# Side-chain preferences of a minibinder against a dioxygenase beta subunit

A leucine in a target loop, met by three hydrophobic side chains of the starting binder, is the most distinctive residue of this site. The site also includes a short tyrosine-bearing strand, several acidic residues and an arginine-rich helix. The target is a bacterial aromatic-ring-hydroxylating dioxygenase subunit beta, and the binder is a helical miniprotein of 75 residues.

Target sequence: MSNHDTLNGFSGPLAQAIEFIWREAELLDHKHYAEWATLWSESGKYIVPIDPDTEDFEATLNYAYDDARMRDLRIERLTAGYSPSAVDAAKTIRTVSRFRLVEAAGDIVEVNSAQLLYAYKRGVHTPFVADLNHRIRFTDGVPSLERKVVRLINSTDSLSALGFLL

Starting binder: DDDDEFEYFSNPFAALDTLLQMQRIKKKYGKKHLKRFFKKHAKFVRDFVSALKRKGWDDILNQVLAILKDVFSGQ

In silico complex, binder last:
Amino acid sequence: MSNHDTLNGFSGPLAQAIEFIWREAELLDHKHYAEWATLWSESGKYIVPIDPDTEDFEATLNYAYDDARMRDLRIERLTAGYSPSAVDAAKTIRTVSRFRLVEAAGDIVEVNSAQLLYAYKRGVHTPFVADLNHRIRFTDGVPSLERKVVRLINSTDSLSALGFLL
Amino acid sequence: DDDDEFEYFSNPFAALDTLLQMQRIKKKYGKKHLKRFFKKHAKFVRDFVSALKRKGWDDILNQVLAILKDVFSGQ
Repeated sequence: MSNHDTLNGFSGPLAQAIEFIWREAELLDHKHYAEWATLWSESGKYIVPIDPDTEDFEATLNYAYDDARMRDLRIERLTAGYSPSAVDAAKTIRTVSRFRLVEAAGDIVEVNSAQLLYAYKRGVHTPFVADLNHRIRFTDGVPSLERKVVRLINSTDSLSALGFLL
Repeated sequence: DDDDEFEYFSNPFAALDTLLQMQRIKKKYGKKHLKRFFKKHAKFVRDFVSALKRKGWDDILNQVLAILKDVFSGQ
């Protein structure tokens, strides 16, 4: 019997990865950045490339190429600038869909998906649309994020500074 | 103000991160490699420099300009 019985709903490694990715999306939209940081493996990388064609992220410029230290610094800057008194924090809602399993081997599940994100800031609504790639390690059933790549469809355009994480 | 609503670097953290990545790439992969990126994405580089000038972040701007000058010196 296959672990990919789609007639009975989600099961197996892809379904577990989807649940993790949807939890991540919710944490980010609710700005629960401390909890989002705990999702990451120690060596995990948060990557938002400028060049849409690159696979060698270390060797190119990125909007983000964050190890754990850099993710912490980015969160610190986001929370230091966030204030109920109308500082430049953007409100976001995102959906992640079109999940396609790239690999499920050993402890690793790699998934491609599509993200539609709508940001609201200073009366302006701005879409951020991307292809995502997640690499997730399951250790004793507990997922951790080893790599997230956010390929914005307009990555070569001038983008505003973000008051949120992608 | 006549600035574009969607400026790439409206805060210094993003600009500094980009500068640090330029320095890392130049050190690890060399000037020719970084030059290839700058040529391929000339619009990004122009918009980045323009934003740094508008924001008045002279320390970051001067370091970016120095990298550009070094990378495009006839090597």

All structures and binding outcomes here are computed predictions, not measurements. Each candidate applies swaps to the incumbent, the best binder so far, and is compared with it.

## 1. E5D, F13L and H41N

In the binder, loop residue Glu5 has no stable partner, Phe13 in helix 1 rests against target Met70, Leu73, Arg74 and Arg77, and loop residue His41 hydrogen-bonds to target Asp51. The swaps E5D, F13L and H41N are expected to leave the complex about as strong, so the start remains the incumbent.

Asp5 grazes target Ala161, Leu13 loses steady contact, and Asn41 touches Asp51 without the hydrogen bond. A new salt bridge from binder Lys43 to target Asp157 may offset these losses.

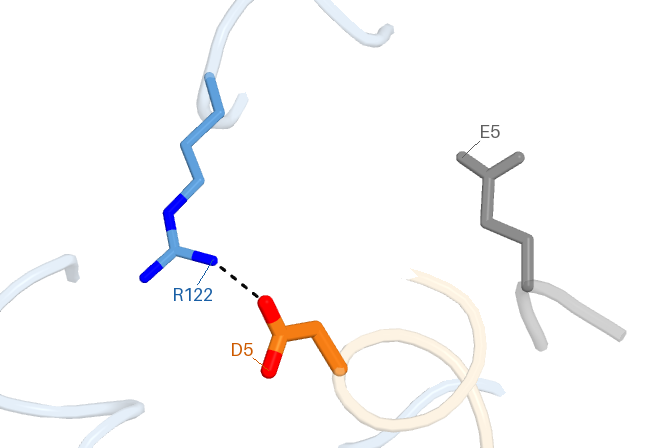
E5D near target Arg122, with the old binder laid onto the new pose (old side chain gray, new orange, target blue). Dashes in these pictures mark polar contacts in a single prediction; the description keeps to bonds found in a majority of the models.

## 2. Y8L and Q21M

The binder's loop residue Tyr8 lies against target Tyr63 and pairs backbones with Leu159, while Gln21 in helix 1 hydrogen-bonds to both backbone and side chain of target Asn62. In predicted binding, the Y8L/Q21M candidate underperforms the incumbent and is dropped.

Leu8 meets target Ser158 and Leu159 without the backbone bond, and Met21 touches target Asn62 and Ala64. Methionine cannot reproduce an amide's hydrogen bonds, although either swap could be responsible.

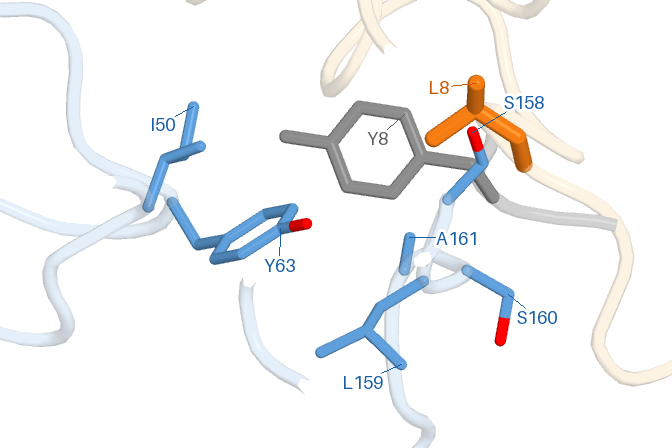
Y8L with target Ile50, Tyr63 and Ser158 to Ala161.

## 3. F6A, F13A and Q21F

These swaps replace the binder's loop residue Phe6, which touches target Ser160, along with Phe13 on the target helix and Gln21 at target Asn62. Should the binder carry all three, its predicted affinity falls steeply, and the incumbent stays.

No reliable pose emerges. Stripping two aromatic rings and placing another at a polar contact could each contribute.

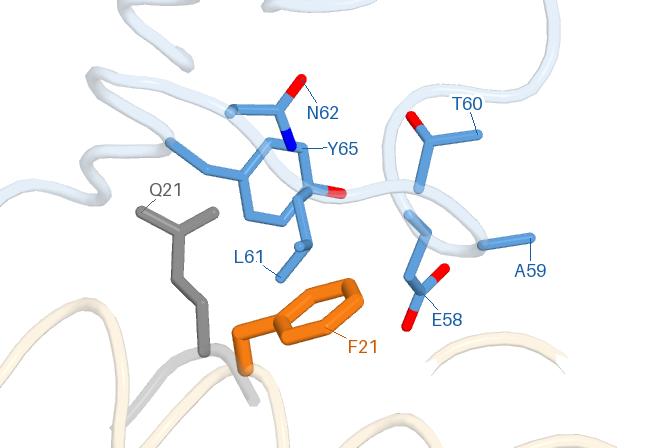
Q21F with target Glu58 to Asn62 and Tyr65.

## 4. E5N and Q21M

E5N alters the binder's unengaged Glu5, and Q21M removes the amide bonded to target Asn62. The computed call is far worse, and neither swap is kept.

The binder again cannot be placed with confidence. Because Glu5 has no steady contact to lose, Q21M is the likelier cause.

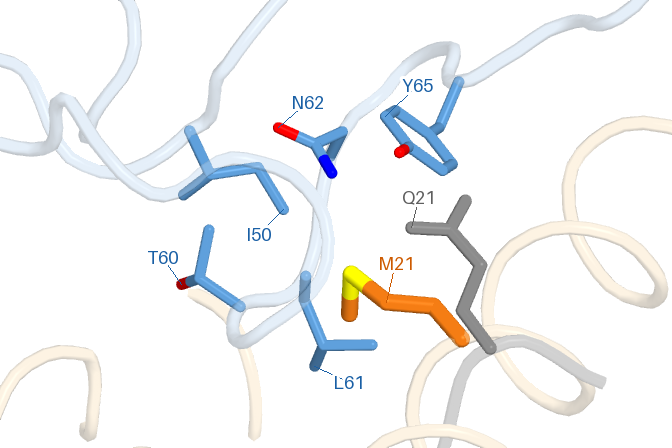
Q21M, laid onto the earlier design's pose, with target Leu61, Asn62 and Tyr65.

## 5. F13K and H41Y

Binder Phe13 covers the target helix around Arg74 and Arg77, and binder His41 bonds to target Asp51. F13K with H41Y leaves the modelled hold looser than that of the incumbent, which stands.

Tyr41 keeps the bond and adds target Pro52 and Thr156, whereas Lys13 retains only Arg77. Lost packing and a positive charge beside arginines plausibly explain the decline.

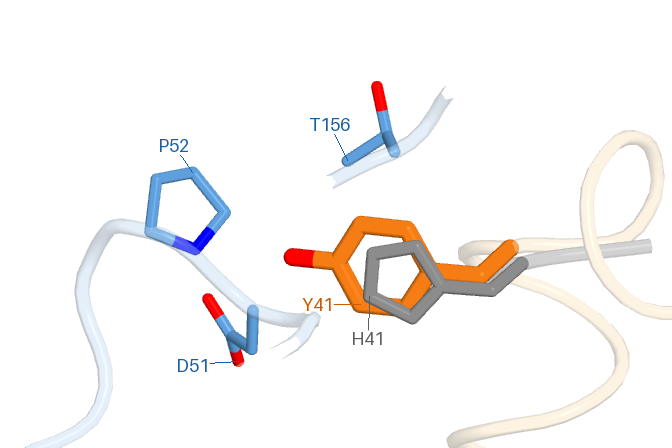
H41Y with target Asp51, Pro52 and Thr156.

## 6. D17N and F37I

Asp17 in binder helix 1 forms a salt bridge with target Arg74 but sits close to target Asp66. Phe37 in helix 2 contacts target Ile50 and Leu61. With D17N and F37I, predicted affinity rises, and this candidate becomes the incumbent.

Asn17 hydrogen-bonds to the backbone of target Tyr65. Ile37 settles against target Thr60 and Leu61, and binder Phe38 also reaches that leucine. Relief of repulsion between two carboxylates is a likely benefit, though neither swap is tested alone.

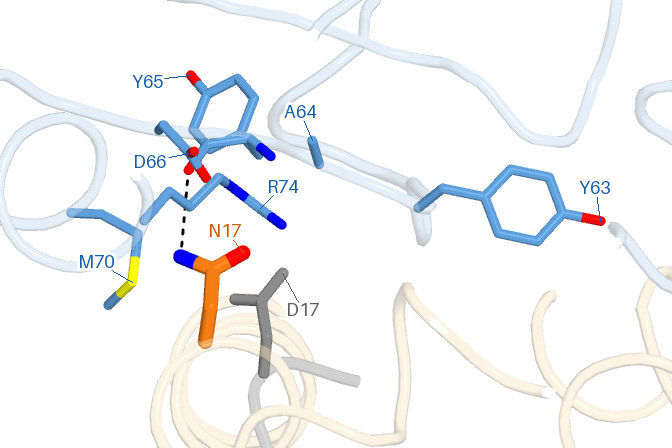
D17N with target Tyr65, Asp66, Met70 and Arg74.

## 7. F13P and L20E

In the incumbent's helix 1, Phe13 now touches only target Leu73, and Leu20 has no steady partner. F13P and L20E are expected to strengthen the complex, and both are carried forward.

Pro13 fits against target Leu73, Arg74 and Arg77, while Glu20 forms a salt bridge with target Arg69. Proline is often well accommodated in a helix's first turn, so the gain may reflect its compact fit, the new charge pair or both.

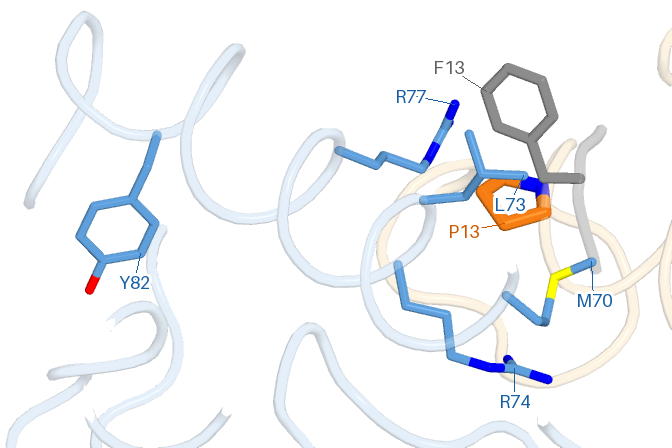
F13P with target Met70, Leu73, Arg74 and Arg77.

## 8. E5D and I37T

E5D shortens the binder's free Glu5, and I37T puts a hydroxyl where Ile37 meets target Thr60 and Leu61. The candidate's predicted binding parallels that of the incumbent, which is retained.

Asp5 pairs backbones with target Ala161. Thr37 keeps both contacts, suggesting that a smaller, more polar side chain suffices there.

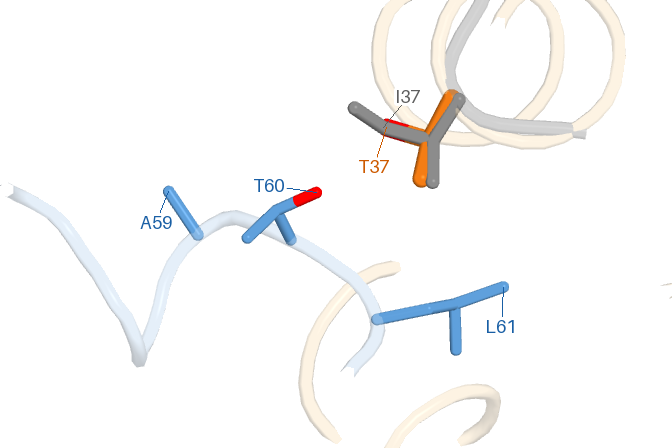
I37T with target Ala59, Thr60 and Leu61.

## 9. Q21I and R24A

Binder Gln21 bonds to target Asn62. One helical turn away, Arg24 bonds to the backbone of target Glu58 and leans on target Tyr65. Should the binder carry Q21I and R24A, its computed affinity drops sharply, so both are discarded.

Ile21 touches target Leu61 and Tyr65 but loses Asn62, and Ala24 makes no steady contact. Binder Ile25 and Lys28 also lose some packing, suggesting that this stretch of helix loosens without its hydrogen bonds.

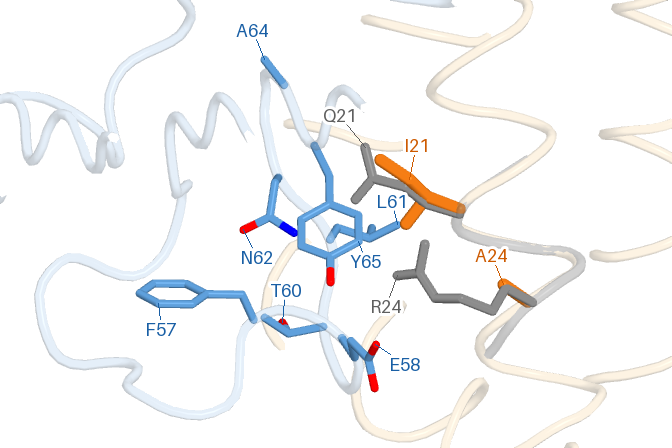
Q21I and R24A with target Glu58, Leu61, Asn62 and Tyr65.

## 10. F6D, E7S and F48L

In the incumbent, neither loop residue Phe6 nor Phe48 in helix 3 steadily engages the target, and Glu7 only brushes target Ser160 and Ala161. For F6D, E7S and F48L, the computed call is better, giving a new incumbent.

Asp6 pairs backbones with Ala161, while Ser7 stays marginal and Leu48 unengaged. Binder Tyr8 gains hydrogen bonds to target Arg74 and the backbones of target Tyr63 and Leu159. The swaps may therefore act indirectly, by letting the loop seat more closely.

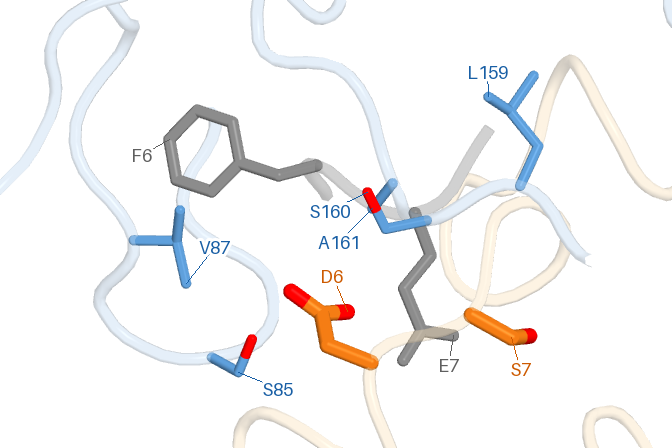
E7S and F6D near target Leu159, Ser160 and Ala161, with the old binder laid onto the new pose.

## 11. S7N and R24M

Binder Ser7 skims target Leu159 to Ala161, and binder Arg24 engages target Glu58 and Tyr65. S7N with R24M leaves the predicted hold about as it was, and the incumbent continues.

Asn7 remains peripheral. Met24 preserves the packing but not the bond to Glu58, which suggests that this bond is dispensable.

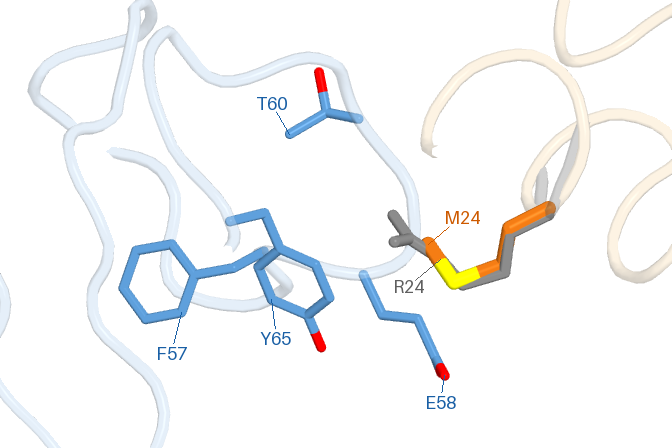
R24M with target Phe57, Glu58, Thr60 and Tyr65.

## 12. K28R and K55R

Lys28 in binder helix 1 forms a salt bridge with target Glu58, while Lys55 in helix 3 has no steady partner. With K28R and K55R, modelled affinity stays roughly level, and neither is adopted.

Arg28 keeps the bridge and Arg55 stays free, so either positive side chain appears to serve opposite Glu58.

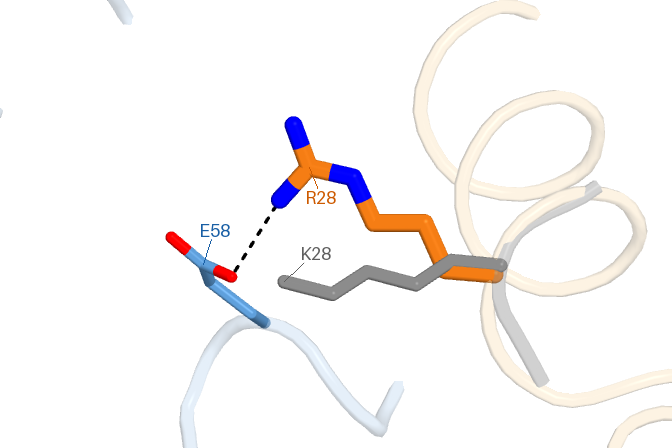
K28R with target Glu58.

## 13. P13E and F44N

Binder Pro13 sits on target Leu73, Arg74 and Arg77, and Phe44 in helix 3 covers target Ile50, Leu61 and Tyr63. P13E and F44N are expected to leave the strength of the complex essentially unchanged, and the incumbent stays.

Glu13 adds salt bridges to both arginines, while Asn44 loses Leu61 but hydrogen-bonds to Tyr63. Better charge pairing may balance reduced hydrophobic burial.

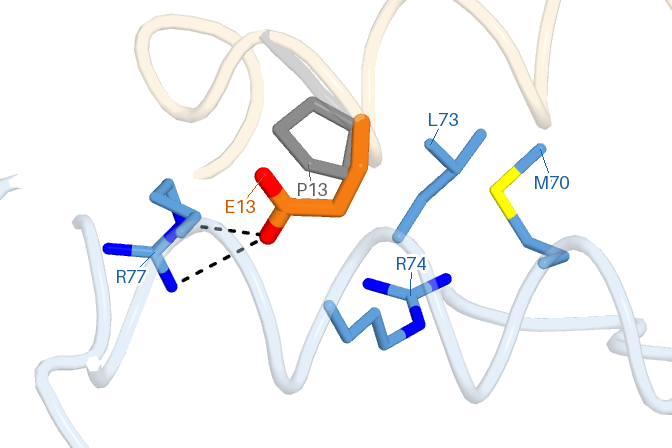
P13E with target Met70, Leu73, Arg74 and Arg77.

## 14. D3R, P13I and R24E

These swaps affect the binder's free loop residue Asp3, Pro13 on the target helix, and Arg24 beside target Glu58 and Tyr65. The candidate's computed binding roughly matches the incumbent's, and it is not carried forward.

Ile13 contacts target Met70, Leu73 and Arg74, while Arg3 and Glu24 have no steady partners. This tolerance at position 24 points to Q21I as the main liability in candidate 9.

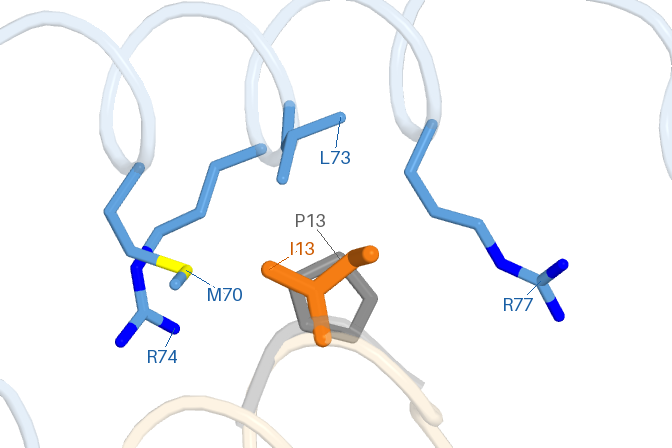
P13I with target Met70, Leu73, Arg74 and Arg77.

## 15. H33E and I37Q

In binder helix 2, His33 bonds to the backbone of target Ala59, and Ile37 rests on target Thr60 and Leu61. Should the binder carry H33E and I37Q, its predicted affinity holds about steady, leaving the incumbent in place.

Glu33 scarcely reaches Ala59, but Gln37 adds hydrogen bonds to Thr60 and the Leu61 backbone, perhaps in compensation.

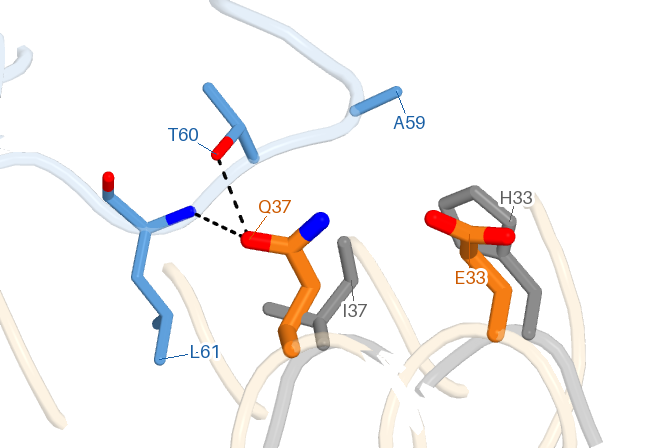
I37Q and H33E with target Ala59, Thr60 and Leu61.

## What the target asks of a binder

The best design overall is candidate 10, carrying F6D, E7S, F13P, D17N, L20E, F37I and F48L. It is predicted to bind far better than the start, and its interface is modelled with confidence.

Final binder: DDDDEDSYFSNPPAALNTLEQMQRIKKKYGKKHLKRIFKKHAKFVRDLVSALKRKGWDDILNQVLAILKDVFSGQ

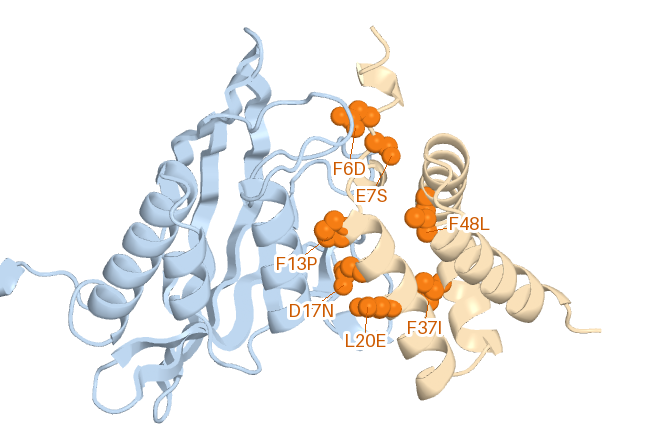
The final complex, with the target pale blue, the binder pale orange and side chains that differ from the start as orange spheres.

The predictions favor an interface built on binder helix 1, with glutamine at 21 bonding to target Asn62. Every candidate replacing it fares worse, although each also carries other swaps. Along that helix they favor a neutral amide at 17 beside target Asp66, an acid at 20 facing target Arg69, and lysine or arginine at 28 facing target Glu58. Position 13 accepts proline, isoleucine or glutamate in the combinations tried.

Binder Ile25, Ile37, Phe38 and Phe44 gather around target Leu61, though position 37 also tolerates threonine or glutamine, and 44 asparagine. In the binder's N-terminal loop, Asp6 and Tyr8 pair backbones with target Ala161 and Leu159, and the tyrosine side chain adds packing and a bond to target Arg74. Binder positions 7 and 24 appear permissive. The predictions argue most strongly against a hydrophobic residue at 21, and more tentatively against lysine at 13, an acid at 17 or the loss of Tyr8.